# Minibinder Variants Against a Leptospira MarR Family Regulator

The target is a MarR family transcriptional regulator from Leptospira.

Target sequence: MSKGKEKKTSQLIDTAFAYYFHRTDRLLRLHFTKLMADYNEDITVEQWILLNQLSVTESASQTDLVDKTFKDRPNVTRLLDGLEKKDLVQRQDDPEDRRKFQVVITKKGKALLERTVPLMLQERKYVYKGLSNSDLQTLKRISETIENNVLDGRI

Starting binder sequence: GMTKEEKEKIKKEKKKLLPAYEEFIGEAIEELAKLYAELAALAKDGSAEAKEKMPEVISQIADTEAELAQLTKFYKDIAAN

Computed backbone of the complex, before any changes:
């Protein structure tokens, strides 16, 4: 009885593709948290993503960070607050527009990325084992299509 | 605030990262070579099927170039210290 109920419930959930995104996201966050804890690094996956984006340009406006990452300004503001408290970024006044801030990665933030990027790349080999480049490109295309549909008037 | 001995220990520890960066830089270079060859083959083909595949290859090239640039920047920063 309980095994049959669990089987039916699992099959119904399996047809709801949003559930797969949610479940996968939760496990990837847990993995990242464990990996960082094992190396005594104090950073969440969303903070790491934002910090990594900053390493490309060394500085960026908050608007640019929002557009290039989560497309959710309140979330990026909270993430930047956390990063600043950890001394991984600094906010500076924009010399050309006082109403804007430039976000700058610190020496400490850069050093954290230097230590963690190789860890993430090595773990990527394990996490994506069994997936082709074509699989990963399909996942990217599908994800972006869903995101664009949501961004088109649904939020 | 750090002593000379402490600074030298940090530089030595940091340079332990270099072999990993060299490995991933090499992998990115190899992947780019494959992707550019694939793009060139699709361009020579010119069929409707080839034209449909080109945007994914171009996207993969852009992603790999961004990764290579980051790895190279970090490598240089580590090696210069």
């Amino acid at each position: 009885m309980s095994k049959g109920k669990e089987k039916k419930t699992s099959q119904l959930i399996d047809t709801a593709f949003a559930y797969y995104f949610h479940r996968t996201d939760r496990l990837l966050r847990l993995h990242f948290t464990k990996l960082m804890a094992d190396y005594n690094e104090d950073i969440t996956v969303e903070q790491w993503i934002l910090l990594n984006q900053l390493s490309v340009t060394e500085s960026a406006s908050q608007t640019d960070l929002v557009d290039k990452t989560f497309k959710d300004r309140p979330n990026v503001t909270r993430l930047l607050d956390g990063l600043e408290k950890k001394d991984l970024v600094q906010r500076q006044d924009d010399p050309e527009d006082r109403r804007k801030f430039q976000v700058v990665i610190t020496k400490k933030g850069k050093a954290l990325l230097e230590r963690t990027v190789p860890l993430m790349l090595q773990e990527r080999k394990y996490v994506y084992k069994g997936l082709s480049n074509s699989d990963l490109q399909t996942l990217k295309r599908i994800s972006e299509t869903i995101e664009n549909n949501v961004l088109d008037g649904r939020i | 605030g750090m002593t000379k001995e402490e600074k030298e220990k940090i530089k030595k520890e940091k340079k332990k990262l270099l072999p990993a960066y060299e490995e991933f830089i090499g992998e990115a270079i190899e992947e780019l070579a494959k992707l550019y060859a694939e793009l060139a083959a699709l361009a020579k083909d010119g069929s409707a099927e080839a034209k449909e595949k080109m945007p994914e290859v171009i996207s993969q090239i852009a992603d790999t170039e961004a990764e290579l640039a980051q790895l190279t920047k970090f490598y240089k920063d580590i090696a210069a210290n």

All structures and binding outcomes here are computed predictions, not experimental measurements.

## The aromatic contacts and their polar surroundings

The first variant changes Y to R at position 21 and E to Y at position 56. It should bind far less avidly than the starting design, our baseline. Binder Y21 lies against target E114 and P118 and hydrogen-bonds to the E114 backbone, whereas binder E56 only grazes target Q137 and R141. No reliable binding mode emerges, and the lost ring is the likelier cause.

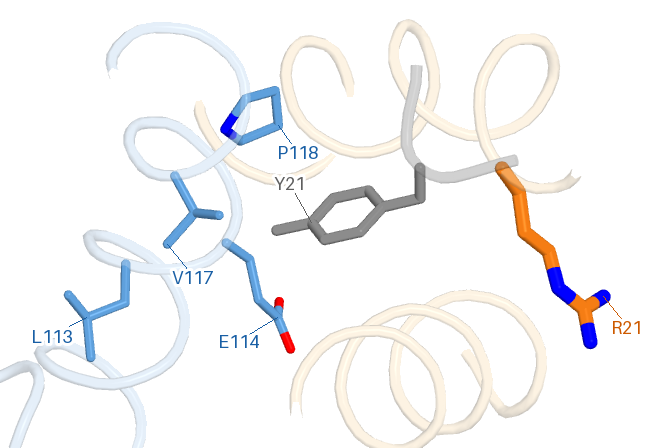
Y (gray) to R (orange) at position 21, overlaid on the baseline pose, with target E114 and P118 in blue. Here and below, any dashes link polar atoms that lie close in one sampled model; a bond that most other predictions lack is treated as absent in the text.

With F to D at position 24, K to E at position 73 and F to A at position 74, predicted binding appears greatly diminished. Binder F24 normally covers target P118, L121 and Q122, and binder F74 covers target S55, L113, E114 and V117. Both rings disappear, and the charge reversal could turn binder K73's attraction to target E58 into repulsion.

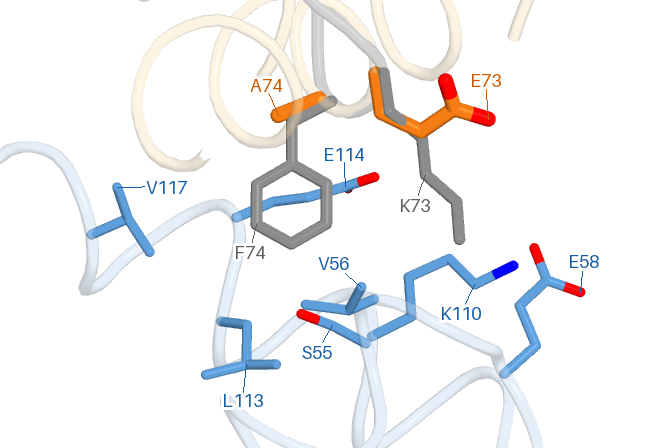
F to A at position 74 and K to E at position 73, overlaid on the baseline pose near target E58, L113 and V117.

The binder carrying Y to A at position 21, E to D at position 23 and L to I at position 71 shows a large predicted loss of affinity. Alanine removes the ring, while the conservative mutations may disturb binder E23's salt bridge to target K125 and binder L71's fit against target L121.

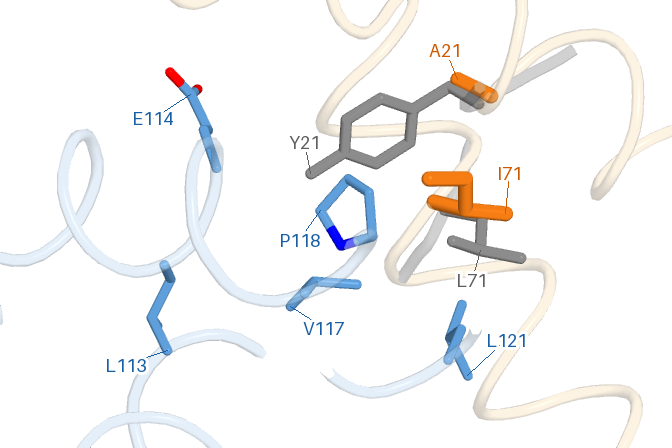
Y to A at position 21 and L to I at position 71, overlaid on the baseline pose near target P118 and L121.

Changing Q to E at position 60 and Q to H at position 70 should weaken binding sharply. Binder Q60 rests on target Q137, and binder Q70 hydrogen-bonds to target N52 and S55. Histidine may not reproduce those bonds, but the variant cannot be placed reliably, and either mutation could be responsible.

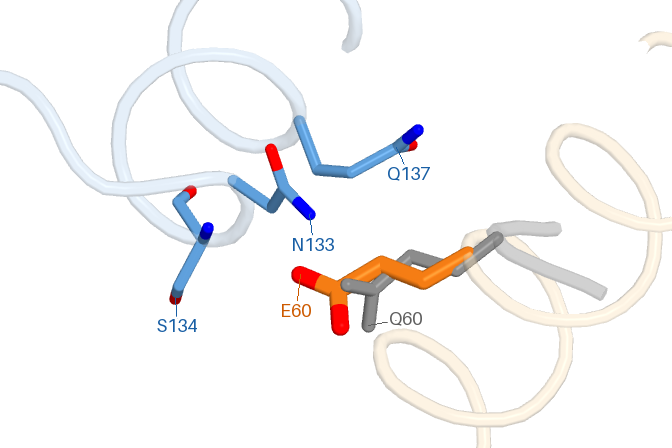
Q to E at position 60, beside target N133, S134 and Q137.

With K to N at position 14, F to Y at position 74 and D to A at position 77, modelled binding appears much weaker. Target E114 loses both a salt-bridge partner, binder K14, and a repelling neighbor, binder D77. The added hydroxyl may be hard to bury near target L113 and V117, though its effect is not isolated.

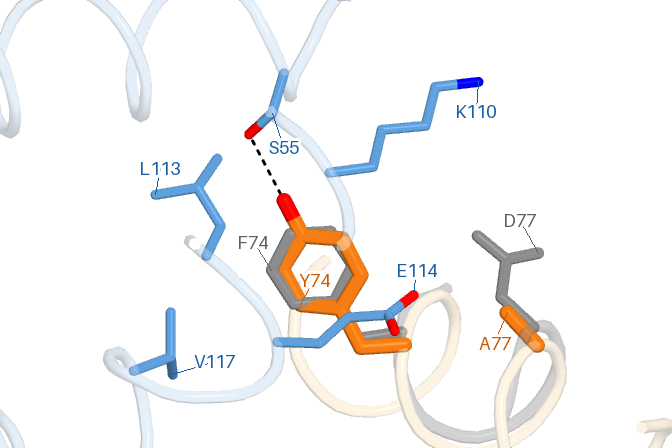
F to Y at position 74 and D to A at position 77, beside target L113, E114 and V117.

The variant with F to K at position 24 and D to L at position 63 shows a steep drop in computed affinity. Lysine brings charge to where a ring covered target P118 and L121, and leucine cannot keep binder D63's salt bridge to target K140. Both mismatches plausibly contribute.

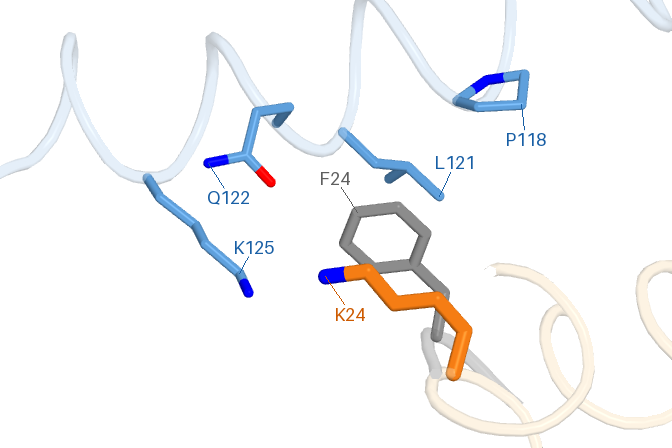
F to K at position 24, overlaid on the baseline pose near target P118, L121 and Q122.

A mutant with Y to H at position 21 and A to P at position 48 should bind much less tightly. Histidine may be too short to reach the backbone of target E114 as tyrosine does. Binder A48 makes no lasting target contact, but proline could distort the second helix.

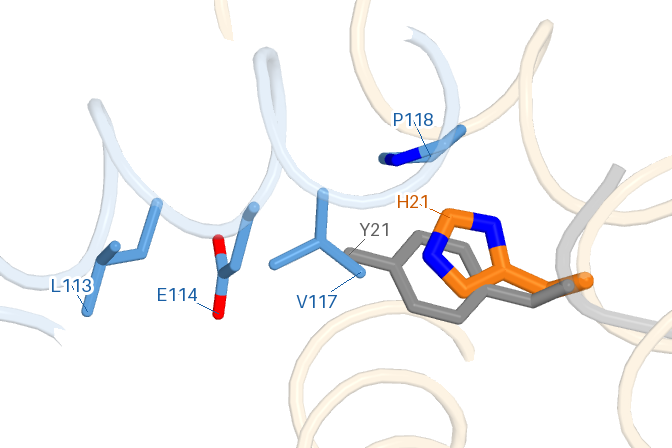
Y to H at position 21, overlaid on the baseline pose near target E114 and P118.

With Y to V at position 21 alone, predicted binding appears severely reduced, and no dependable complex results. This isolates the tyrosine's importance. A small hydrophobic side chain apparently cannot replace its packing against target P118 and its hydrogen bond to target E114.

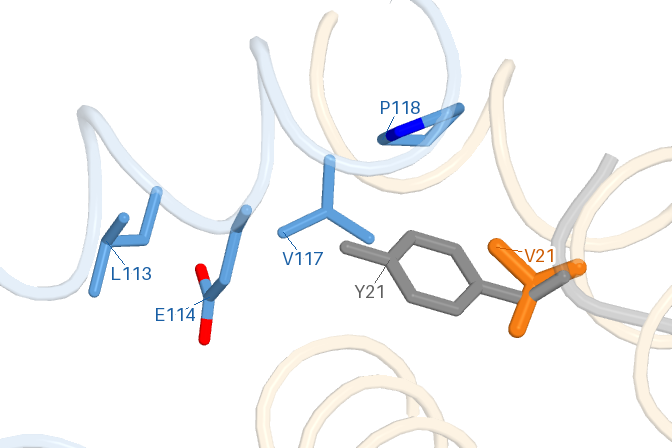
Y to V at position 21, overlaid on the baseline pose near target E114 and P118.

Combining Y to F at position 21, F to L at position 24 and F to W at position 74 gives a large predicted loss of affinity. All three remain hydrophobic, but the hydroxyl that bonds to target E114 is gone, and the shapes facing target L121 and V117 differ. Hydrophobicity alone seems insufficient.

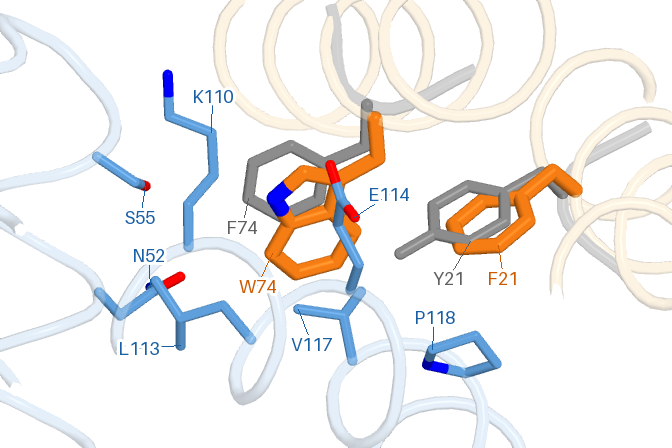
F to W at position 74 and Y to F at position 21, overlaid on the baseline pose near target E114, V117 and P118.

## From target Q137 across to target S55

The mutant with Q to G at position 60 should bind more avidly, and it becomes the baseline. Where glutamine pressed against target Q137, glycine only brushes that residue and target N133. Binder E56 gains packing against target S134, while binder E31 loses its hydrogen bond to target N133. Removing bulk may let the helix settle more comfortably.

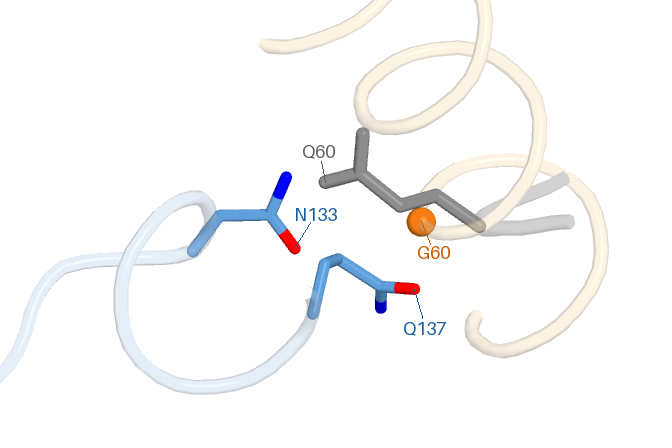
Q to G at position 60, beside target N133 and Q137.

With F to Y at position 24, predicted binding appears essentially unaffected. Either ring covers target P118, L121 and Q122, suggesting that the hydroxyl is tolerated but adds little. The baseline keeps F24.

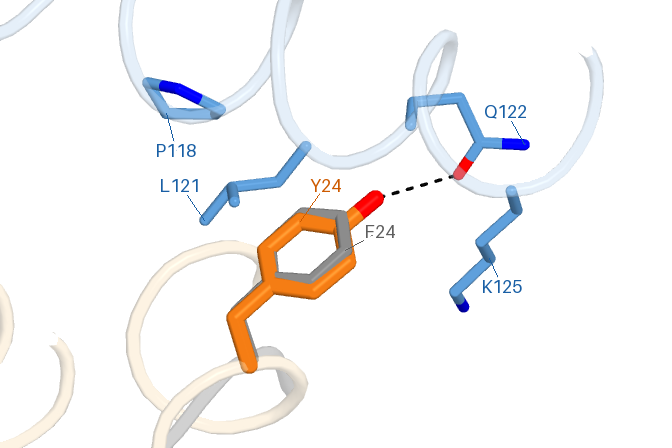
F to Y at position 24, beside target P118, L121 and Q122.

The binder carrying E to T at position 23, E to L at position 56 and K to R at position 73 shows a predicted gain in affinity, and all three mutations are kept. Binder T23 gives up the salt bridge to target K125. Binder L56 retains contact with target Q137 but not S134. Binder R73 exchanges a salt bridge to target E58 for a hydrogen bond to the backbone of target S55, while binder Q70 loses its bond to that serine. These contacts do not readily explain the gain.

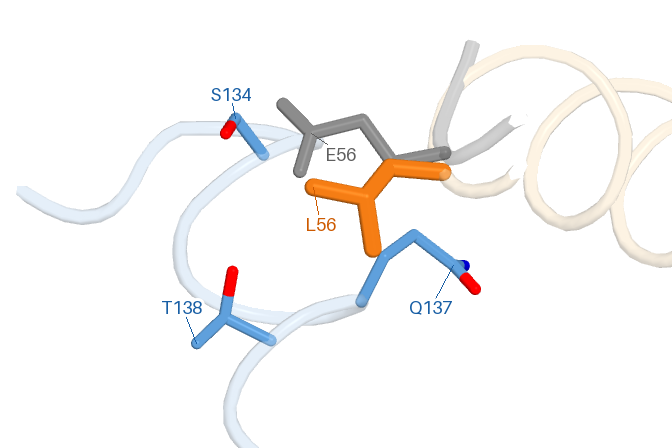
E to L at position 56, beside target S134, Q137 and T138.

Changing L to T at position 56 should leave binding about the same. Both side chains lean on target Q137, so a large hydrophobic group seems unnecessary here. The baseline retains L56.

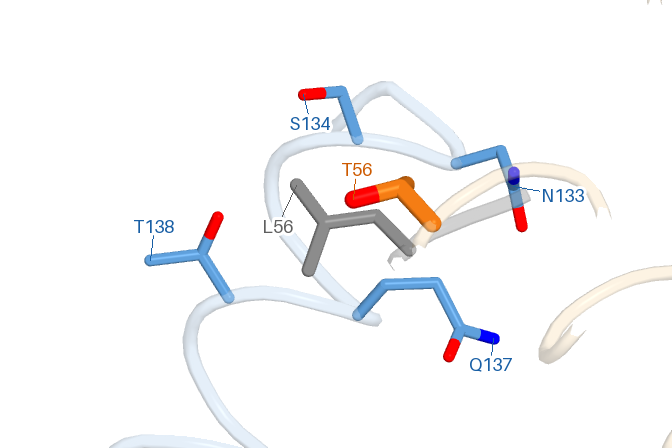
L to T at position 56, beside target S134, Q137 and T138.

With F to H at position 74, modelled binding appears diminished. Histidine still meets target L113, E114 and V117 but no longer S55. Its smaller, more polar ring probably suits this largely nonpolar patch less well, and binder F74 stays.

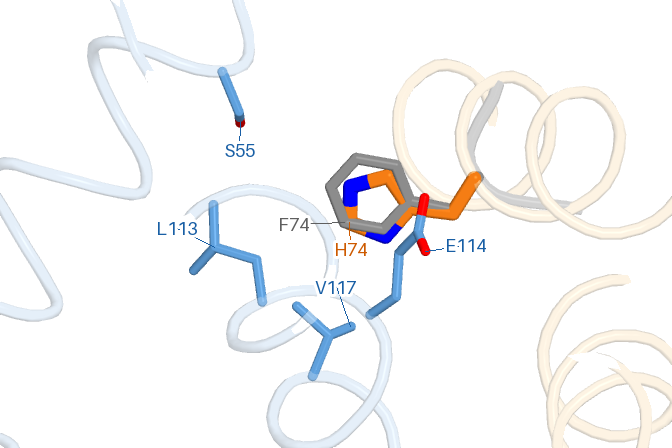
F to H at position 74, beside target S55, L113, E114 and V117.

The variant with G to H at position 60 and R to K at position 73 shows a loss of computed affinity and is set aside. Histidine lies against target N133 and Q137, and lysine trades the bond to target S55 for a salt bridge to target E58. Binder E31, L56 and S59 even gain contacts with target N133, R141 and K140, respectively. Added contacts need not help, and crowding at position 60 is one possible reason.

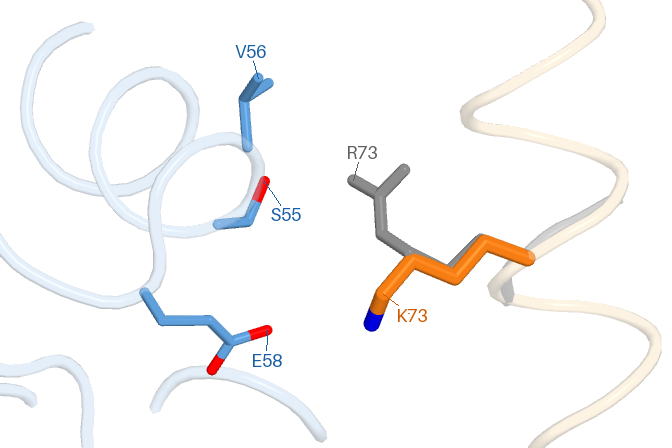
R to K at position 73, beside target S55, V56 and E58.

## Along the target surface from K107 to K140

The mutant with K to W at position 7 and K to L at position 14 should bind more tightly, and it becomes the baseline. Binder K7 had no persistent contact, whereas tryptophan reaches target K107 and A111. Leucine replaces a salt bridge to target E114 with packing against target A111, E114 and R115, although binder L17 loses touch with target E114. Together, the mutations probably bury more nonpolar surface, including the carbon stems of charged side chains.

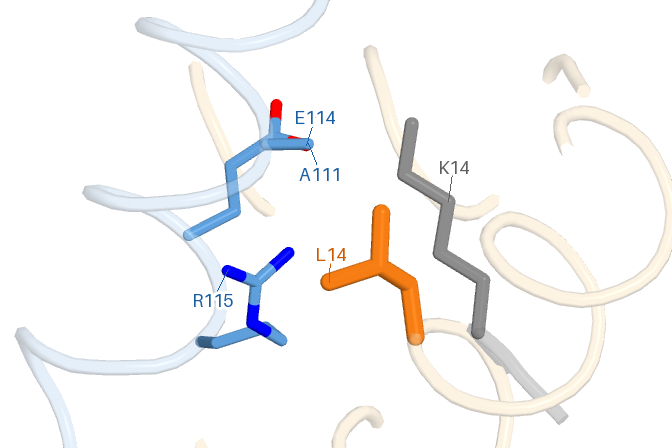
K to L at position 14, beside target A111, E114 and R115.

With L to M at position 35 and E to L at position 67, predicted binding appears little changed, and neither is kept. Methionine touches target N133 as leucine did. Binder L67 gains packing against target L121, which may offset the lost salt bridge to target R124.

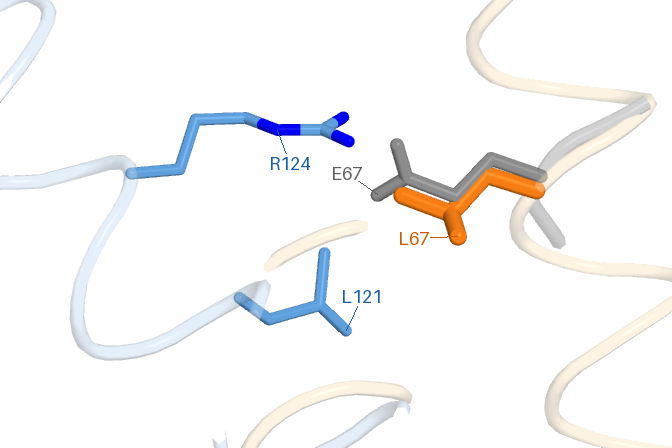
E to L at position 67, beside target L121 and R124.

The binder carrying E to K at position 27, D to L at position 63 and I to V at position 78 shows a large predicted loss of affinity, with no trustworthy bound arrangement. In the baseline, E27 pairs with target K125, D63 engages target Q137 and K140, and I78 touches target E114. Removing acids opposite lysines is probably costly, and the shorter valine may add to the loss.

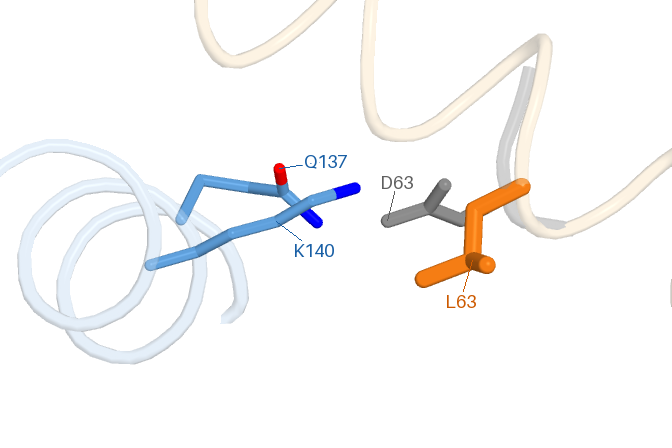
D to L at position 63, overlaid on the baseline pose near target Q137 and K140.

Changing Y to F at position 21 and F to M at position 24 should weaken binding greatly. Binder F21 lies against target E114 and P118 but cannot make the backbone hydrogen bond. Binder M24 reaches target P118 and L121 but not Q122, and binder E67 loses its salt bridge to target R124. The missing hydroxyl, the missing ring or both may be responsible.

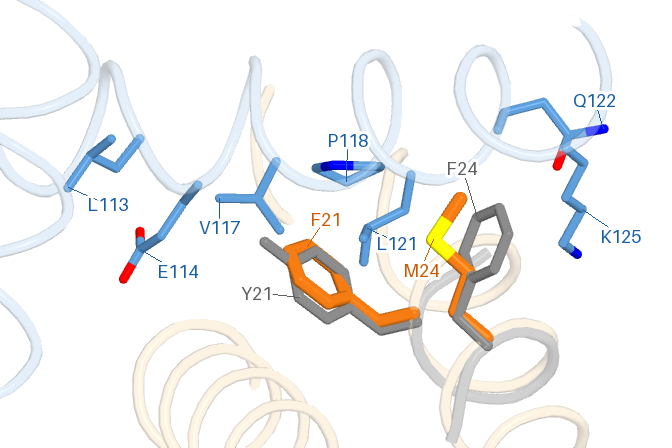
F to M at position 24 and Y to F at position 21, beside target E114, P118, L121 and Q122.

## The whole interface

The best design carries W7, L14, T23, L56, G60 and R73, and is predicted to bind far better than the starting binder, with a confidently modelled interface.

Final binder sequence: GMTKEEWEKIKKELKKLLPAYETFIGEAIEELAKLYAELAALAKDGSAEAKEKMPLVISGIADTEAELAQLTRFYKDIAAN

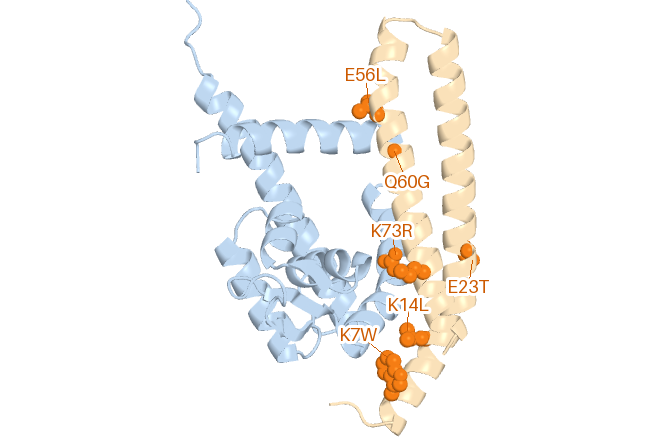
The final complex, with the target pale blue, the binder pale orange and side chains that differ from the start as orange spheres.

The predictions favor an aromatic core on the binder: tyrosine at position 21 for target P118 and the E114 backbone, phenylalanine or tyrosine at position 24 for target P118, L121 and Q122, and phenylalanine at position 74 for target L113 and V117. Around it, they favor glycine at position 60 and the hydrophobic pair W7 and L14 near target A111, while position 56 accepts leucine or threonine.

On the weaker evidence of combined mutations, they also favor acids at binder positions 27 and 63, facing target K125 and K140, and binder Q70 and R73 as hydrogen-bond partners for target N52 and S55. They argue against replacing binder Y21, shrinking or charging the core rings, and adding bulk at position 60.